Substitutions in a nanobody against a Meloidogyne javanica PH domain-containing protein

The target is a PH domain-containing protein from Meloidogyne javanica: MSSLIKEGFIQRYKAGFLISNKWKSNYVVLYSDSTLAFFNNRGDGRPVETIYLKNVVPYTCVGFMCDRMPVRRPSLPQGVAVQRLVGIGMDPQASKVHWILFPSEQIL

The starting nanobody, numbered sequentially along its chain: QVQLVESGGGLVQAGDSLRVSCAGSGFNFGSLDFGWFRQAPGKEREFVASITVFGSTKYADSVRGRFTISRDNAESMMYLQMNSLKPEDTAVYYCAAGLIIFSTSTSEESYHYWGQGTQVTVSS

A model of the two together, with the target as the first chain:
């Protein structure tokens, strides 16, 4: 039985024709089975995205290492240090990437 | 494909120093958080030390001031320098890797990959 390890708010990158490349708040939950579940709002019953971290750790980059990924990282909001950035590539070619910004107070 | 391999364990006397190493492959070493855990015979595995992608470290109270965790991302190596060793430090030492920036670094469940362990024995 998996258990909740940690939860909290992060920003996830949303790109789209009608959306001006925006960082959107998501509520995330990490479970003991390595499942990372993303919710649009805290308390929602169904995640909008689920990632099994154990399968994608090799394709994940943090901070400055995101510039070494095979795809270009998104622009960061004004005043945001790249150390807050995580790129979770879903395959070796990073054909799909979940871009996440952590609150600075939770990094340390 | 992800591998963590510990080395550097051995038999030492109380008061000695020893450095154990963890070599990583099959992943972007600079983007993971790492930890050391240890397990003495008949006991549960316990947290020893951790180091984040940003270089922040944590230590169990029993080793603080004596042990130093470090990482060399260029060589894909993590180290645990163990000074002033005591017989109570006798254990198999495991390195672990994960994306723990979402979770606590002291929990085994935060780590996704584990090595096979290296034995450290401290005689009195």
């Amino acid at each position: 039985m998996s258990s909740l390890i940690k939860e909290g708010f992060i920003q996830r990158y949303k790109a789209g024709f009608l959306i001006s490349n925006k960082w959107k708040s998501n509520y995330v939950v990490l479970y003991s089975d390595s499942t990372l579940a993303f919710f649009n709002n805290r308390g929602d019953g169904r995640p909008v995205e689920t990632i099994y971290l154990k399968n994608v750790v090799p394709y994940t980059c943090v901070g400055f290492m995101c510039d070494r990924m095979p795809v270009r990282r998104p622009s960061l909001p004004q005043g945001v240090a790249v150390q807050r950035l995580v790129g979770i590539g879903m395959d070796p070619q990073a054909s799909k990437v979940h871009w996440i910004l952590f609150p600075s107070e939770q990094i340390l | 494909q992800v591998q963590l391999v510990e080395s550097g364990g051995g038999l030492v006397q109380a008061g000695d120093s020893l450095r154990v190493s963890c070599a990583g492959s099959g992943f972007n070493f600079g983007s993971l958080d790492f930890g050391w855990f240890r397990q003495a015979p008949g006991k549960e595995r316990e947290f020893v030390a951790s180091i984040t992608v940003f270089g922040s470290t944590k230590y169990a109270d029993s080793v603080r001031g004596r042990f130093t965790i470090s990482r060399d991302n260029a060589e894909s190596m993590m180290y645990l320098q163990m000074n002033s060793l005591k017989p109570e430090d006798t254990a198999v030492y495991y390195c672990a890797a994960g994306l723990i920036i979402f979770s606590t670094s002291t929990s085994e469940e935060s780590y996704h990959y584990w090595g096979q362990g290296t034995q450290v024995t401290v005689s009195s």

All structures and binding outcomes here are computed predictions, and none has been measured experimentally.

1. Q: What does S31G do in the binder's CDR1? A: It is predicted to be deleterious. Ser31 lies against target Cys61 and Val62 and hydrogen bonds to the Val62 backbone. The glycine variant cannot be placed reliably on the target, so losing the hydroxyl is only a possible explanation.

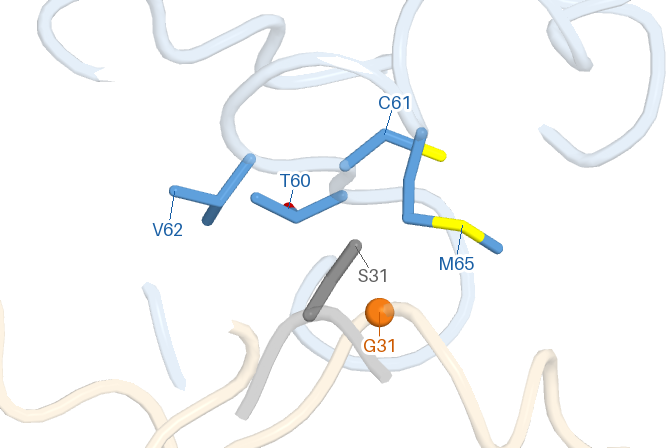
S31G near target Thr60, Cys61, Val62 and Met65, with the old side chain gray, the new one orange and target residues blue, as in every close-up. In every panel, a dashed line is a polar contact in that particular model; only those that persist from model to model count as bonds in the text.

2. Q: How does S103F in CDR3 fare? A: It is predicted to be neutral and is not kept. Serine only grazes target Ile5, Lys6 and Leu30, whereas phenylalanine rests against the last two. The added contact brings no evident advantage.

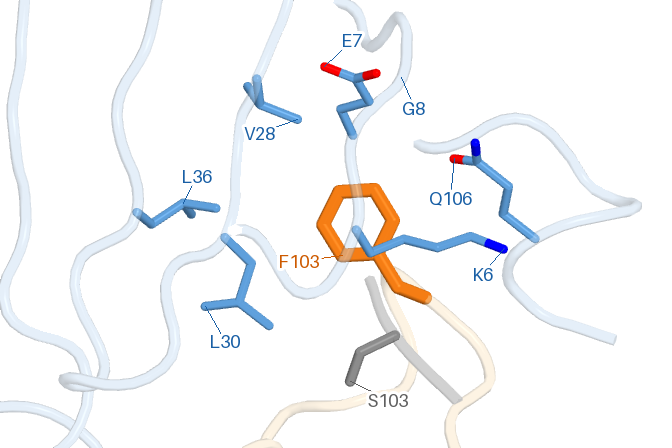
S103F beside target Lys6, Val28, Leu30 and Leu36.

3. Q: What follows from N28T in CDR1? A: The substitution is predicted to be tolerated, without gain, so the starting design stays. Threonine trades several glancing contacts for a firmer one with target Tyr59. Elsewhere contacts are both made and lost, perhaps cancelling out.

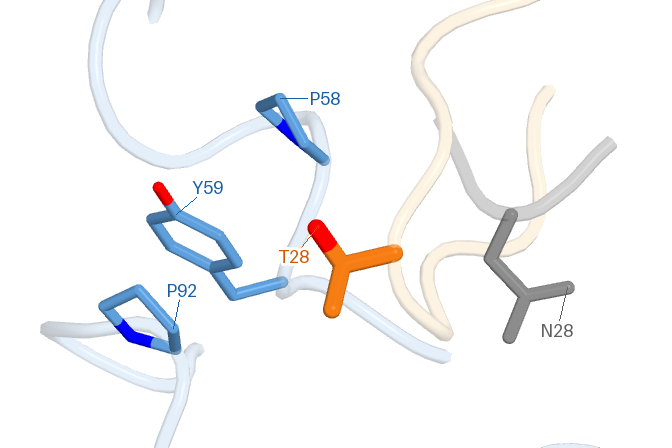
N28T near target Pro58, Tyr59 and Pro92, with the old binder overlaid on the new pose.

4. Q: What happens with L32P in CDR1? A: This variant is a far better predicted binder and becomes the best design so far. Proline keeps little of leucine's contact with target Val57, and binder Ser31 leaves target Cys61. However, binder Phe27 now reaches Val57, and binder Asn28 meets target Pro58 and Tyr59. Proline restricts the backbone, so it may favor a loop shape that presents its neighbors to the target.

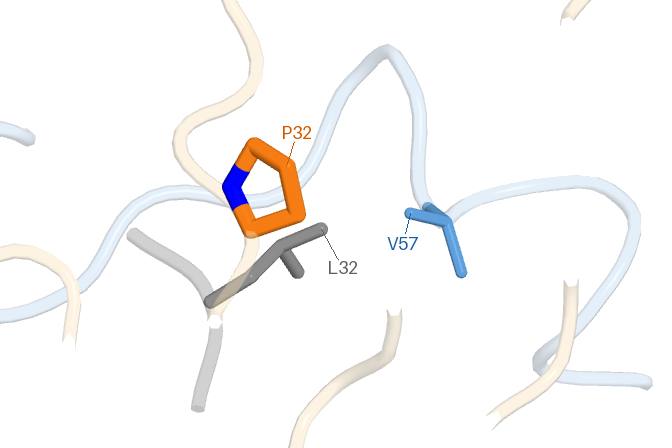
L32P beside target Val57.

5. Q: With L32P in place, what does F29I do in CDR1? A: The predicted effect is negative. Phe29 sits among target Tyr59, Met69, Pro70, Pro92 and Ala94. Isoleucine keeps the backbone hydrogen bond to target Pro58 but reaches only Tyr59 and Met69, suggesting that it underfills this largely nonpolar patch.

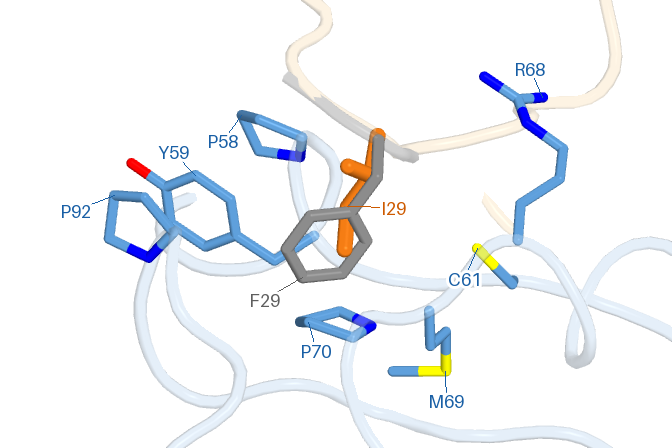
F29I among target Tyr59, Met69, Pro70 and Pro92.

6. Q: How does S103E in CDR3 affect the complex? A: It is predicted to destabilize it. The backbone hydrogen bond from Ser103 to target Lys6 gives way to a contact with target Gln106, and binder Tyr113 no longer lies against target Lys54. Glutamate forms no salt bridge with Lys6, so its charge may have little to offer in return.

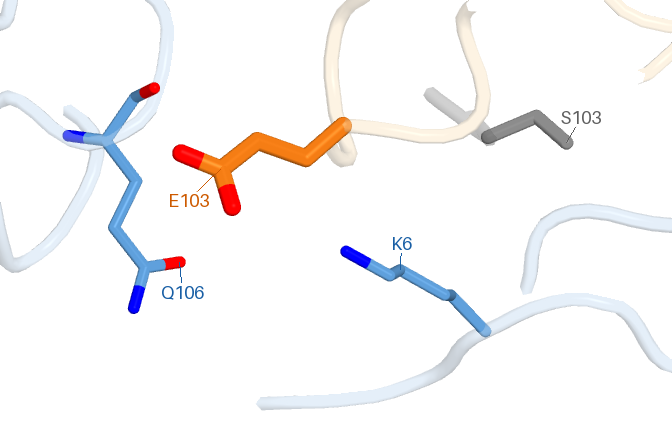
S103E near target Lys6 and Gln106, with the old binder overlaid on the new pose.

7. Q: What is the effect of S31L in CDR1? A: The variant is a poorer predicted binder. In the best design so far, Ser31 touches target Met65 and shares a backbone hydrogen bond with target Thr60. Leucine holds no lasting contact, although binder Phe102 gains target Ile100. The larger side chain probably fits badly where the two backbones meet.

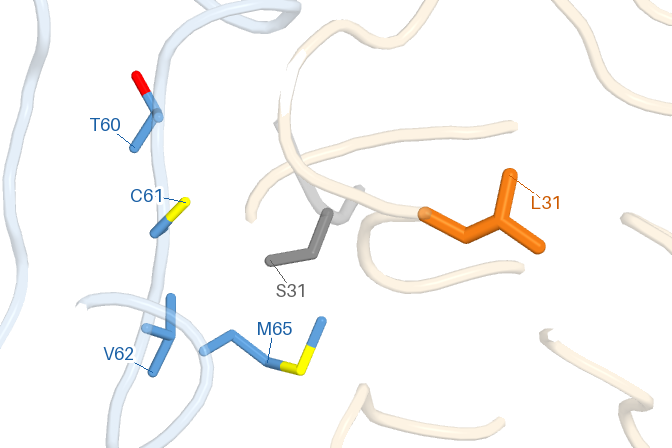
S31L near target Thr60, Val62 and Met65.

8. Q: What comes of E109M in CDR3? A: The predicted effect is neutral, and glutamate stays. Both side chains lie against target Ile5 and Ser32, which suggests that this contact does not depend on a negative charge.

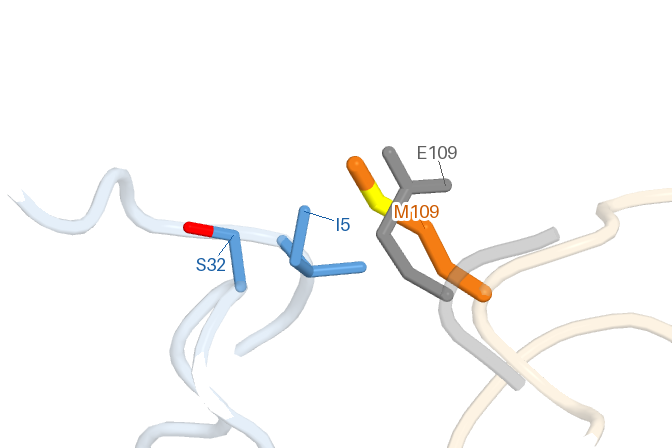
E109M beside target Ile5 and Ser32.

9. Q: How does the design respond to G30Y in CDR1? A: The substitution is predicted to be severely damaging. Binder residues 29 and 30 both lose their backbone hydrogen bonds to target Pro58, and tyrosine merely brushes the surface. Binder Phe27 and Asn28 also part from target Val57 and Pro58, respectively. A bulky ring seems incompatible with the loop's close approach.

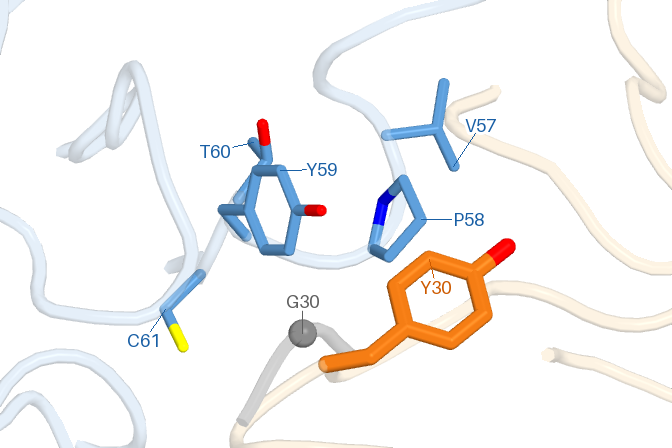
G30Y near target Val57, Pro58 and Thr60.

10. Q: What does F29S do in CDR1? A: It gives a far poorer predicted binder. Serine only skims the patch that phenylalanine covers, the backbone hydrogen bond to target Pro58 disappears, and binder Ser31 loses target Met65. The ring appears to anchor the loop, and a new contact between binder Asn28 and target Pro92 does not compensate.

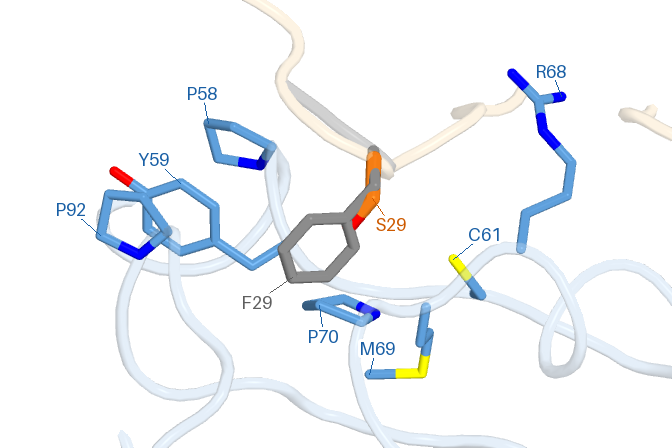
F29S near target Pro58, Tyr59, Met69 and Pro70.

11. Q: And F29L at the same position? A: Its predicted effect is strongly negative. Leucine retains the backbone bond to target Pro58 and touches Tyr59 and Pro70, but misses target Met69, Pro92 and Ala94. Taken with isoleucine and serine, this suggests that the site needs a broad, flat ring as well as hydrophobicity.

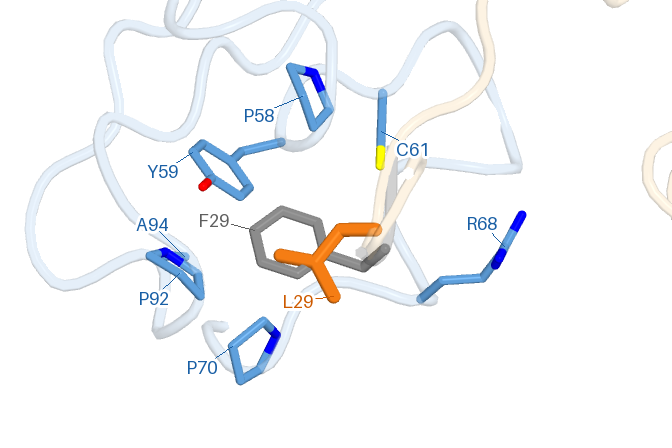
F29L among target Tyr59, Pro70, Pro92 and Ala94.

12. Q: What happens with G30S in CDR1? A: It is predicted to be deleterious. Serine keeps glycine's bond to target Pro58 and adds hydrogen bonds to the target backbone at Val57 and Thr60. Yet binder Phe29 loses its bond to Pro58, and binder Ser31 loses both its bond to Thr60 and its contact with target Met65. As with tyrosine, a side chain here seems to displace the neighbors.

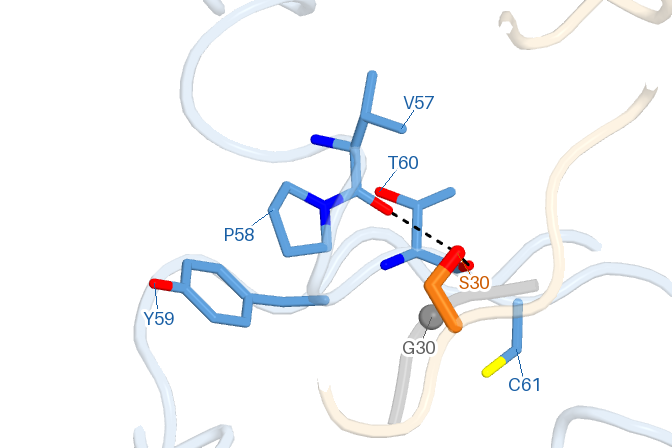
G30S near target Val57, Pro58 and Thr60.

13. Q: How does N28Y in CDR1 fare? A: It is predicted to be neutral and is not carried forward. Tyrosine preserves asparagine's contacts with target Pro58 and Tyr59, adds a backbone hydrogen bond to Pro58 and reaches target Pro92. The contacts do not explain the lack of gain.

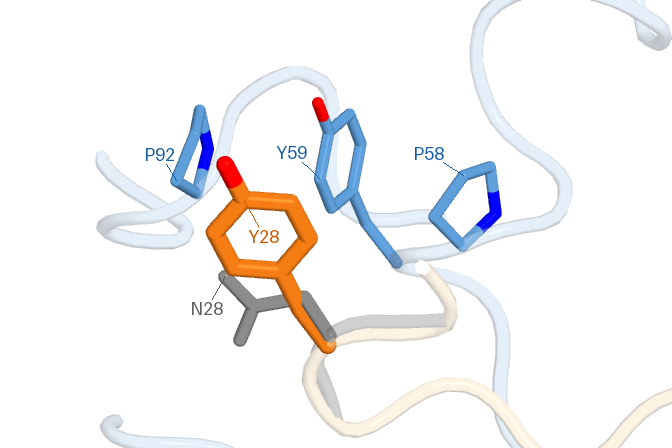
N28Y beside target Pro58, Tyr59 and Pro92.

14. Q: What is the effect of E109Y in CDR3? A: It is predicted to stabilize the complex, and it joins L32P in the best design so far. Tyrosine meets the same target residues as glutamate, Ile5 and Ser32, while binder His112 settles against target Ser34. Since methionine makes no difference here, the benefit may come from the ring's shape more than from removing the charge.

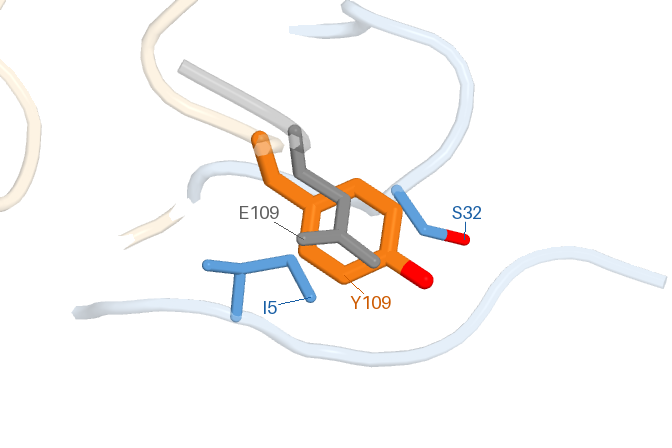
E109Y beside target Ile5 and Ser32.

15. Q: What follows from S31A in CDR1? A: The substitution is predicted to be highly deleterious. Alanine touches target Thr60 in place of Met65, and the binder shifts. Its Asn28 leaves target Pro58 and Tyr59, its Phe29 loses the backbone bond to Pro58, and its Val53 and Phe54 meet target Phe102. Glycine, leucine and alanine all lack serine's hydroxyl, which may help hold the loop in register.

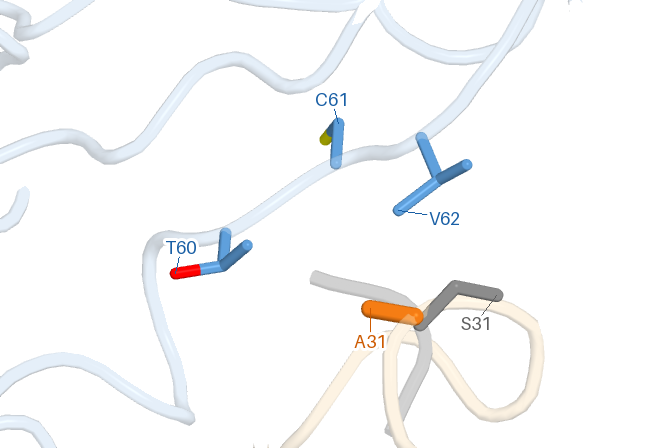
S31A near target Thr60, Cys61 and Val62, with the old binder overlaid on the new pose.

16. Q: What does F54W do in CDR2? A: It is predicted to be damaging. Phe54 rests against target Val62, Phe64 and Met65. Tryptophan keeps the first two but exchanges Met65 for Gly63, so the larger ring may match this hydrophobic surface less well.

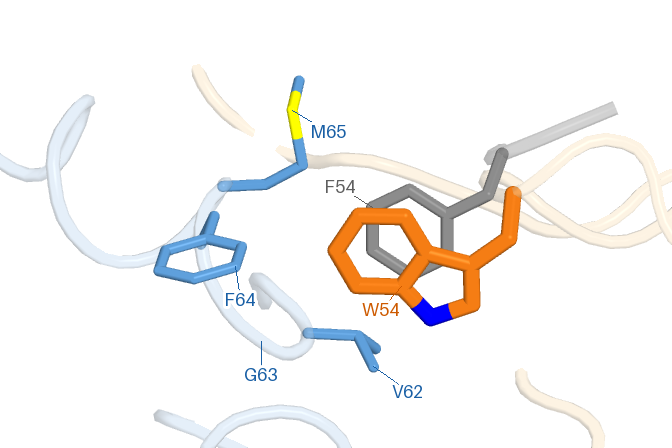
F54W beside target Val62, Gly63, Phe64 and Met65.

17. Q: How does T52S in CDR2 fare? A: It is predicted to be beneficial, and the variant becomes the best design so far. Threonine touches target Leu108, whereas serine, smaller by a methyl group, has no consistent target contact. The contacts do not account for the improvement.

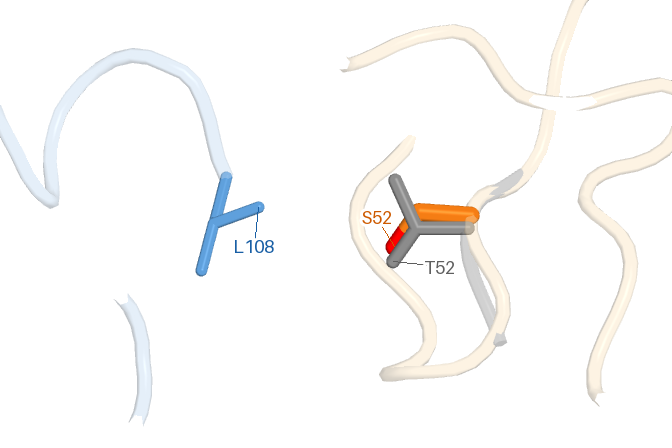
T52S near target Leu108.

The best design overall carries L32P, T52S and E109Y, and is a far better predicted binder than the starting nanobody: QVQLVESGGGLVQAGDSLRVSCAGSGFNFGSPDFGWFRQAPGKEREFVASISVFGSTKYADSVRGRFTISRDNAESMMYLQMNSLKPEDTAVYYCAAGLIIFSTSTSEYSYHYWGQGTQVTVSS

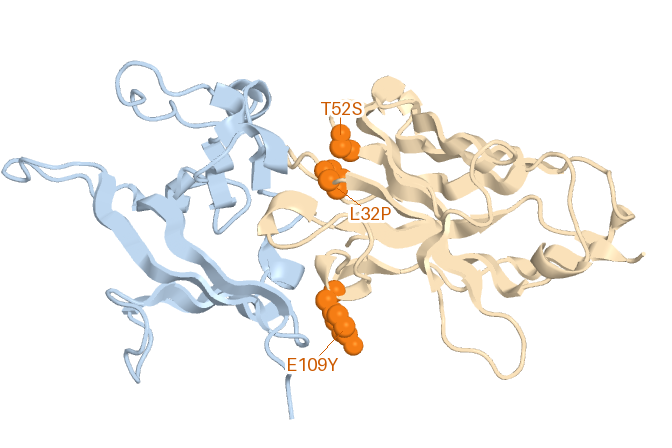
The whole final complex, with the target pale blue, the binder pale orange and the side chains that differ from the start as orange spheres.

The predictions favor a CDR1 that runs closely along the target backbone. In the confidently modelled final interface, binder residues 28 to 30 form backbone hydrogen bonds with target Pro58, and binder Ser31 bonds to the target backbone at Thr60 and Val62. This loop does best with phenylalanine at 29, against target Tyr59, Met69, Pro70 and Pro92, followed by glycine at 30, serine at 31 and proline at 32. Position 28 is more permissive.

Elsewhere, the predictions favor mostly hydrophobic and aromatic side chains. In CDR2, they prefer Phe54 against target Val62, Phe64 and Met65, with a small serine at 52. In CDR3, they prefer Tyr109 beside target Ile5 and Ser32. Binder Leu99, Ile101 and Phe102 cover largely nonpolar surface, and binder His112 and Tyr113 hydrogen bond to target Ser34 and Lys54, respectively, though no variant tests these positions.

The changes to avoid in the binder, on these predictions, are a smaller, nonaromatic residue at 29, a side chain at 30, loss of serine at 31, tryptophan at 54 and glutamate at 103. Extra contacts at one residue are a poor guide to predicted binding, especially when its neighbors lose theirs.